# Antibody Fv substitutions against an Abi-like protein

Target, the Abi-like protein from Pedobacter nyackensis: MCFELLTIGEMSHLYRGLKNNSDKKRIADFFELHPTVFTSWLHTLTYVRNICAHHSRLWNRDLAIEPELLIKPKGNWITTRYENNKRVFYFLCVLRYLLNRANPNNTMQTKIENLFLKYPTIPIKFLGIPSDGNGNLLNWKLEKIWQ

Starting Fv, numbered sequentially along each chain: VH: EVQLVQSGAEVKKPGASVKVSCKASGYTDDPYYMYWVRQAPGQGLEWIGEINTQFYSTNFNEKFKSRATLTVDTSTSTAYLELSSLRSEDTAVYYCARRSDDTYWGQGTLVTVSS VL: DIQMTQSPSSLSASVGDRVTITCKASQNIFEMLAWFQQKPGKAPKGLIRSAWWLQSGVPSRFSGSGSGTDFTLTISSLQPEDFATYYCQQEFIRPLTFGQGTKVEIK

All structures and outcomes here were model predictions, not experimental results.

## Step 1

Heavy-chain F55S and Y56W were combined with light-chain E31W and I93V. F55 had packed against target L69, Y82, N84, N85 and Y90, Y56 against R81, and I93 against I65. E31 had formed a salt bridge with target K24 and a hydrogen bond with H43.

The set was likely very detrimental to binding relative to the starting design, which remained the current lead. No reliable pose emerged. Losing both an aromatic contact and a charge pair may have been costly.

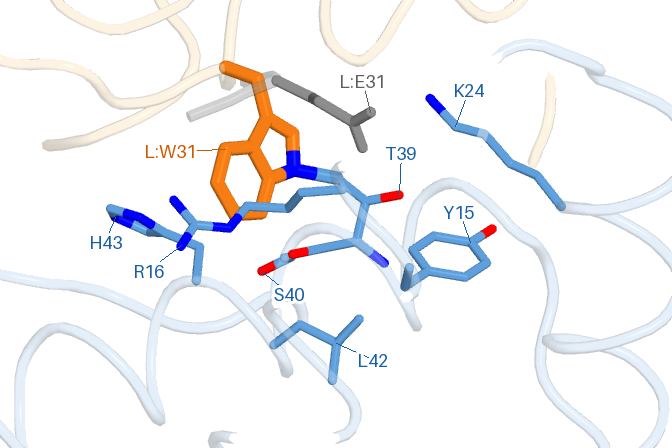
Light-chain E31W near target R16, K24 and H43, with the old side chain gray, the new one orange and target residues blue. These views use one predicted model apiece and draw its polar contacts as dashes; only those that persist from model to model count as bonds in the text.

## Step 2

Heavy-chain Y32V accompanied light-chain S50H, W53M and I93L. Y32 had grazed target L69, S50 had met T36 and T39, and I93 had met I65. W53 had covered target K25, H34, P35 and T36, hydrogen-bonding to H34.

When these went into the binder, predicted affinity fell sharply, and the complex could not be modelled confidently. Methionine lacks tryptophan's flat ring, one possible cause among the four changes.

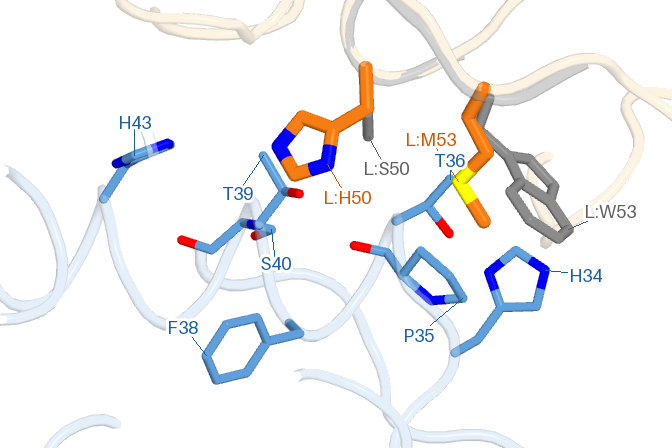
Light-chain W53M and S50H, overlaid on the earlier pose near target H34, P35, T36 and T39.

## Step 3

Light-chain M32T and W53T shortened two side chains. M32 had rested on target S40 and H43, and W53 on K25 and H34 to T36.

Modelled target engagement was greatly reduced, with no dependable pose. The threonines were probably too short to cover the same helical surface.

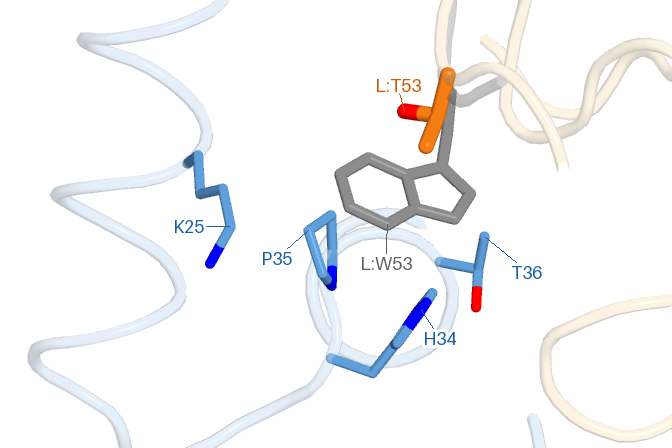
Light-chain W53T, overlaid on the earlier pose near target K25, H34, P35 and T36.

## Step 4

Heavy-chain R99N was paired with light-chain F30W. R99 had formed a salt bridge with target E68, while F30 had packed against R16, H43 and T46.

Swapping these in left a much weaker predicted binder whose placement was uncertain. Asparagine could not replace the charge pair, and tryptophan may have crowded its site.

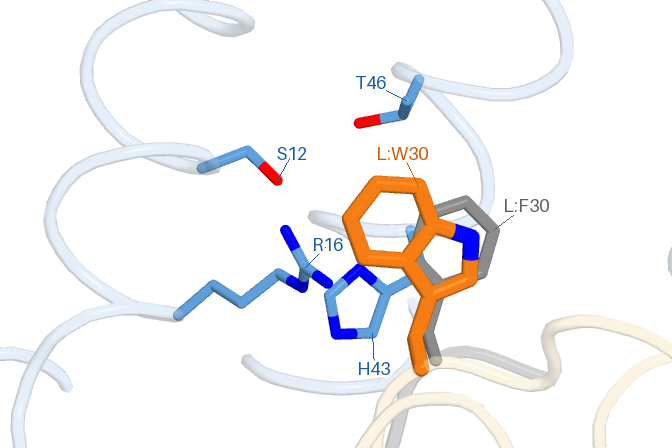
Light-chain F30W near target R16, H43 and T46.

## Step 5

Heavy-chain D101N came with light-chain S50I. D101 had touched target H34, and S50 had touched T36 and T39.

The pair was likely beneficial for binding and became the current lead. N101 added a hydrogen bond to target T36, and I50 extended its packing to P35. Light-chain E31 and M32 gained contact with target T39, although light-chain W53 lost its hydrogen bond to H34. An amide donor and more nonpolar surface plausibly suited this helix, but their contributions were not separated.

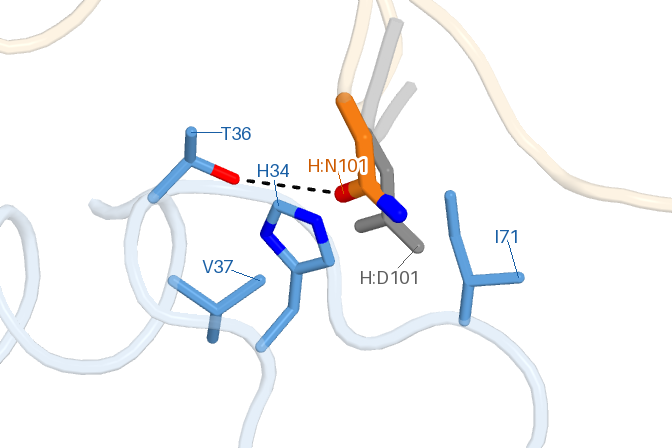
Heavy-chain D101N near target H34 and T36.

## Step 6

Light-chain I50L and R94L were tested together. I50 had packed on target P35, T36 and T39, and R94 had shared a backbone-to-backbone hydrogen bond with A64.

With these in the binder, predicted affinity dropped steeply, and no trustworthy pose was found. Leucine can make the same backbone bond, so the earlier contacts offered no clear explanation.

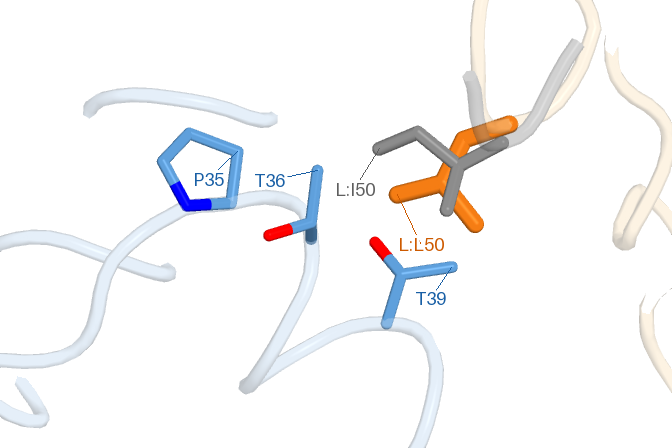
Light-chain I50L, overlaid on the earlier pose near target P35, T36 and T39.

## Step 7

Heavy-chain D30I joined light-chain R94L. D30 had touched target I71 and formed a salt bridge with K72, while R94 had bonded to A64 through the backbone.

Computed engagement was far below that of the current lead, and the pose was unresolved. R94L recurred from step 6, hinting that arginine mattered near acidic target E66, though it was never changed alone.

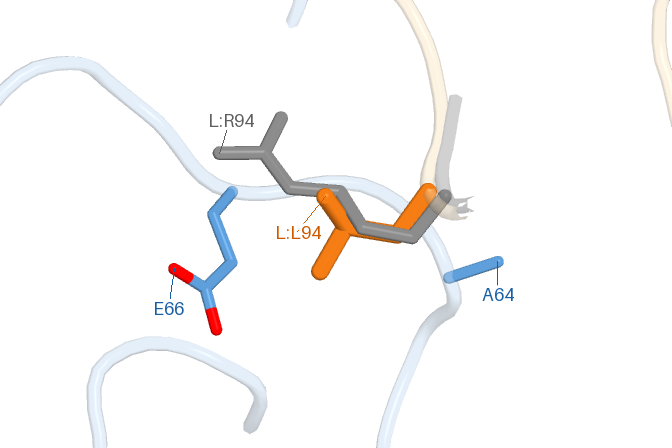
Light-chain R94L, overlaid on the earlier pose near target A64 and E66.

## Step 8

Heavy-chain P31F and Y33V were combined with light-chain N28T and F92W. P31 had packed on target L69 and I71, and Y33 had hydrogen-bonded to E66 and N85. N28 had skimmed target R16, while F92 had contacted H43, Y47 and I65.

Swapping these in gave a far weaker predicted binder without a reliable pose. Valine could not supply tyrosine's hydrogen bonds, and the larger rings may have fitted poorly.

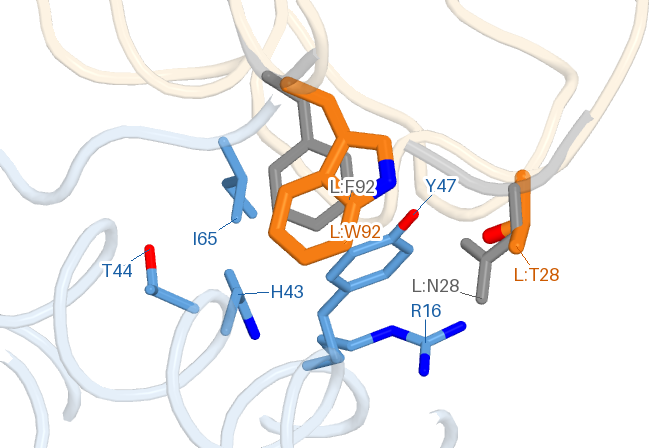
Light-chain F92W and N28T, overlaid on the earlier pose near target R16, H43, Y47 and I65.

## Step 9

Heavy-chain N59D accompanied light-chain W52Q, W53Y and R94Y. N59 had hydrogen-bonded to target E66 and K86. W52 had packed on target N21, K24 and P35, W53 on K25 and H34 to T36, and R94 had bonded to the A64 backbone.

The combination was likely very harmful to binding, and no confident complex resulted. Adding negative charge beside target E66 or removing the W52 ring could have been responsible.

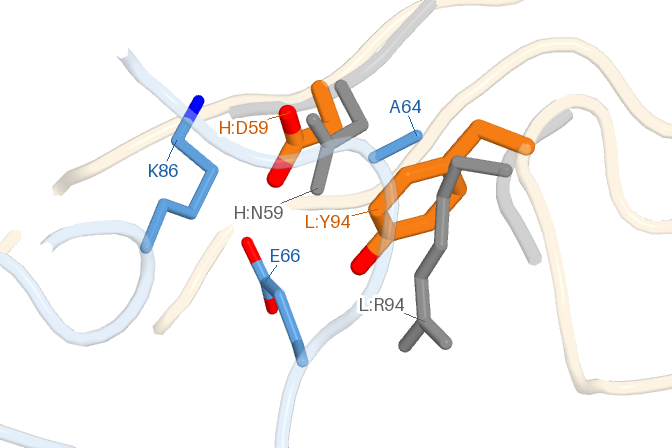
Light-chain R94Y and heavy-chain N59D, overlaid on the earlier pose near target A64, E66 and K86.

## Step 10

Light-chain N28M was paired with light-chain I93V. N28 had only brushed target R16, and I93 had packed against Y47.

When both went in, predicted affinity fell sharply and the pose became uncertain. Valine offered less packing surface, but such modest contacts did not explain so large a drop.

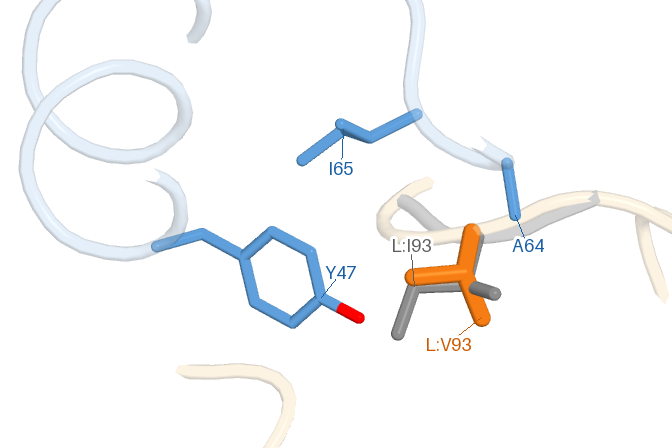
Light-chain I93V, overlaid on the earlier pose near target Y47, A64 and I65.

## Step 11

Heavy-chain N59I, S100N and N101Y came with light-chain F30H. N59 had hydrogen-bonded to target E66 and K86, and S100 had grazed E68 and I71. N101 had contacted target H34 and T36, and F30 had covered R16, H43 and T46.

Modelled engagement was comparable to that of the current lead, which was retained. Y101 gave up the target T36 bond but reached V37 and bonded to the I71 backbone, while N100 packed on I71. I59 replaced hydrogen bonds with packing, and H30 kept only target H43. Light-chain R94 gained a salt bridge to target E66. Gains and losses apparently cancelled.

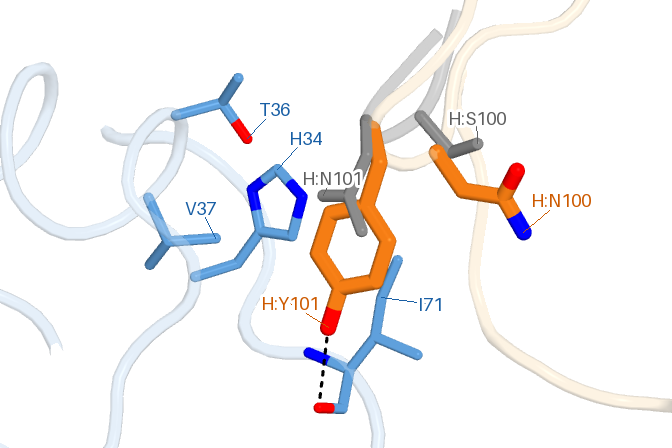
Heavy-chain N101Y and S100N near target H34, T36, V37 and I71.

## Step 12

Heavy-chain N52S joined light-chain E31R. N52 had packed on target L69. E31 had touched target R16 and T39, paired with K24 and hydrogen-bonded to H43.

Swapping these in left a much weaker predicted binder with no convincing pose. Arginine was probably repelled by target R16 and K24. As in step 1, the salt-bridging glutamate was removed alongside other changes.

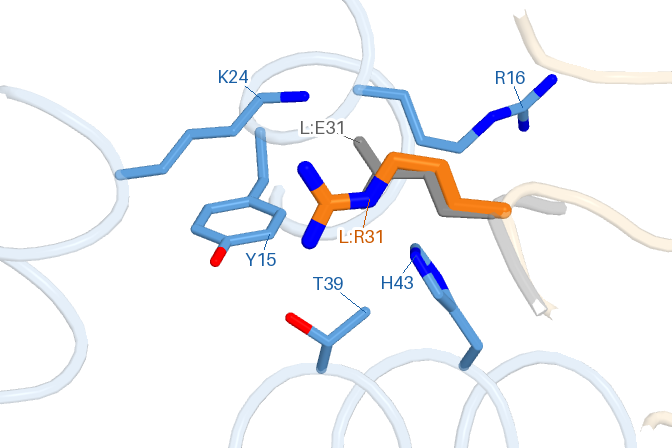
Light-chain E31R, overlaid on the earlier pose near target R16, K24 and H43.

## Step 13

Heavy-chain F55N was combined with light-chain I50Y. F55 had packed against target L69, N85 and Y90, and I50 against P35, T36 and T39.

The pair was likely strongly detrimental to binding, and the Fv could not be placed reliably. Asparagine removed an aromatic surface, while tyrosine may have been too bulky against the target helix.

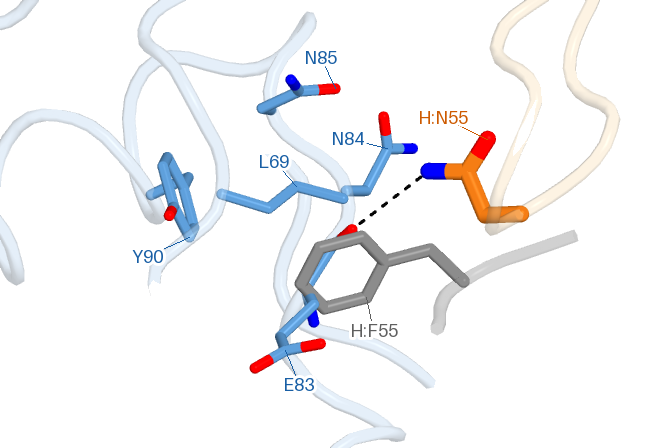
Heavy-chain F55N near target L69, N84, N85 and Y90.

## Step 14

Heavy-chain D30V and S100D accompanied light-chain W53Y and L96Q. D30 had contacted target I71 and K72, and S100 had brushed E68 and I71. W53 had covered target K25 and H34 to T36, while L96 had made no persistent contact.

With these in the binder, predicted affinity rose, and the variant became the current lead. Y53 kept the packing and restored the hydrogen bond to target H34. V30 and D100 packed on target I71. Q96 hydrogen-bonded to target E66, which also gained bonds to heavy-chain R99 and the light-chain F92 backbone but lost one to heavy-chain Y33.

Better pairing of E66 may have driven the gain. Neither W53Y nor losing the target K72 salt bridge was necessarily harmful, despite steps 9 and 7.

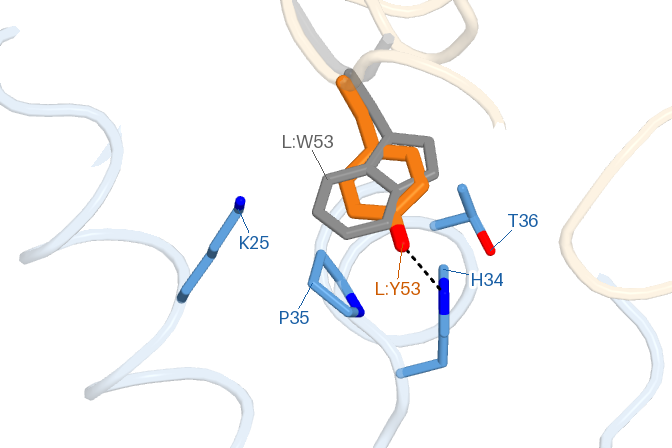
Light-chain W53Y near target K25, H34, P35 and T36.

## Step 15

Heavy-chain Y35R was paired with light-chain Q55E. Neither original residue had held a steady contact with the target.

Computed engagement improved, making this the current lead. R35 formed a salt bridge with target E66, taking over from heavy-chain R99, while E55 remained out of contact. Light-chain R94 gained a hydrogen bond to the target L63 backbone. R35 seemed the likelier contributor, perhaps offsetting repulsion between heavy-chain E50 and target E66, but it was not tested alone.

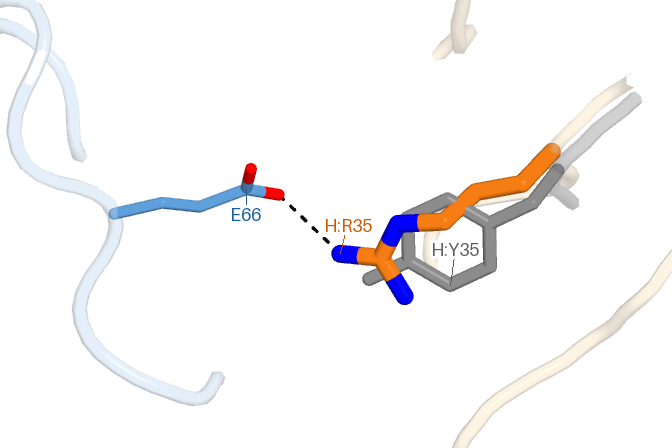
Heavy-chain Y35R near target E66.

## Step 16

Light-chain M32G and I93H were introduced together. M32 had packed on target T39, S40 and H43, and I93 on Y47 and A64.

Swapping these in left a weaker predicted binder. G32 made no lasting contact, and H93 touched target Y47 and I65. Light-chain F92 traded target Y47 for T39 and S40, while light-chain E31 lost R16 and its H43 bond. Removing methionine probably left a gap that disturbed its neighbours.

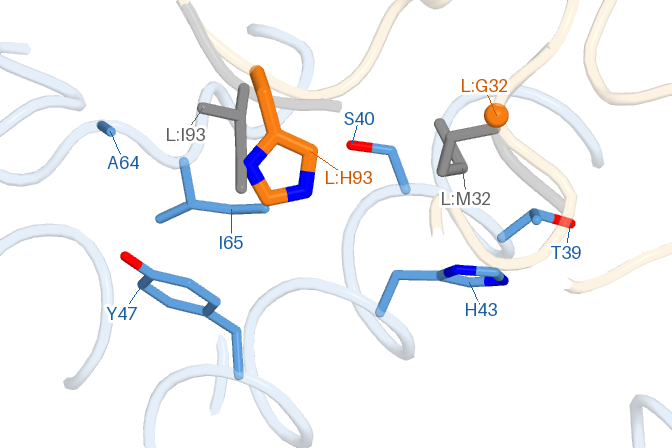
Light-chain I93H and M32G near target T39, S40, H43, Y47 and I65.

## Step 17

Heavy-chain Y27F came with light-chain I93K. Y27 had packed on and hydrogen-bonded to target K72, and I93 had contacted Y47 and A64.

The pair was likely detrimental to binding relative to the current lead. F27, lacking the hydroxyl, lost contact with the target. K93 hydrogen-bonded to target Y47 and added I65, but light-chain R94 lost its bond to the L63 backbone. The new contacts apparently did not repay the losses.

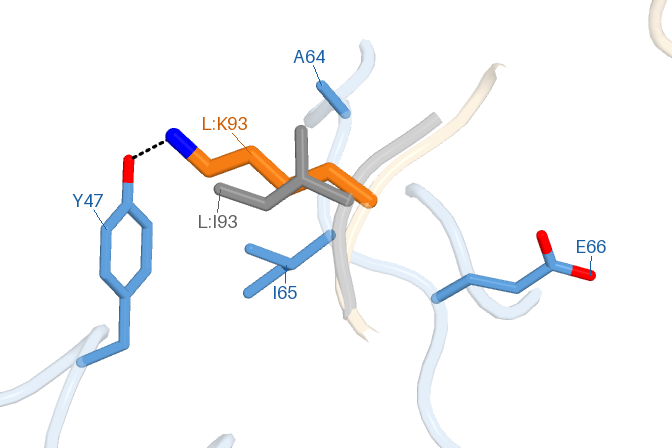
Light-chain I93K near target Y47, A64 and I65.

## Final design and target preferences

The best design came from step 15, with a confidently modelled interface and far better predicted binding than the start. It carried heavy-chain D30V, Y35R, S100D and D101N, and light-chain S50I, W53Y, Q55E and L96Q.

Final sequence: VH: EVQLVQSGAEVKKPGASVKVSCKASGYTDVPYYMRWVRQAPGQGLEWIGEINTQFYSTNFNEKFKSRATLTVDTSTSTAYLELSSLRSEDTAVYYCARRDNDTYWGQGTLVTVSS VL: DIQMTQSPSSLSASVGDRVTITCKASQNIFEMLAWFQQKPGKAPKGLIRIAWYLESGVPSRFSGSGSGTDFTLTISSLQPEDFATYYCQQEFIRPQTFGQGTKVEIK

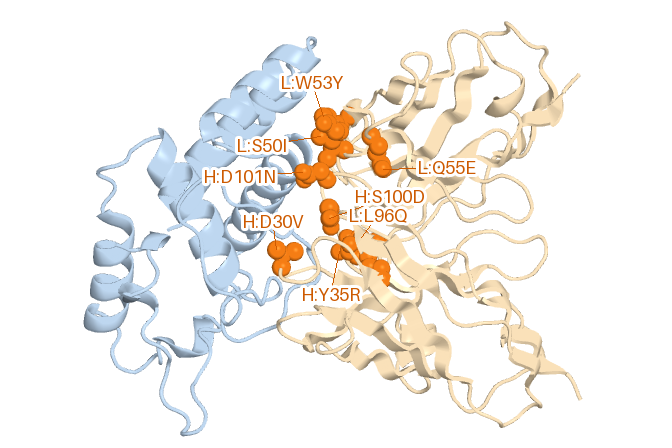
The final complex, with the target pale blue, the binder pale orange and side chains that differ from the start as orange spheres.

The predictions favored positive charges and hydrogen-bond donors around target E66 and E68. Heavy-chain R35 and light-chain R94 and Q96 met E66, while heavy-chain R99 and light-chain R49 paired with E68. The basic patch at target R16 and K24 suited acidic light-chain E31.

Around target K24, K25 and H34 to T39, they favored aromatic rings at light-chain 52 and 53, isoleucine at light-chain 50 and a hydrogen-bonding residue at heavy-chain 101. The target surface spanning H43, Y47 and A64 suited nonpolar light-chain F30, M32, F92 and I93. Heavy-chain Y27, Y33 and F55 supplied rings near target K72, N85 and N84, respectively.

Because substitutions always came in groups, the cautions remained tentative. The predictions favored avoiding replacement of light-chain E31, I50, I93 or R94, shortening of light-chain M32, and loss of the ring at light-chain 53 or heavy-chain 55.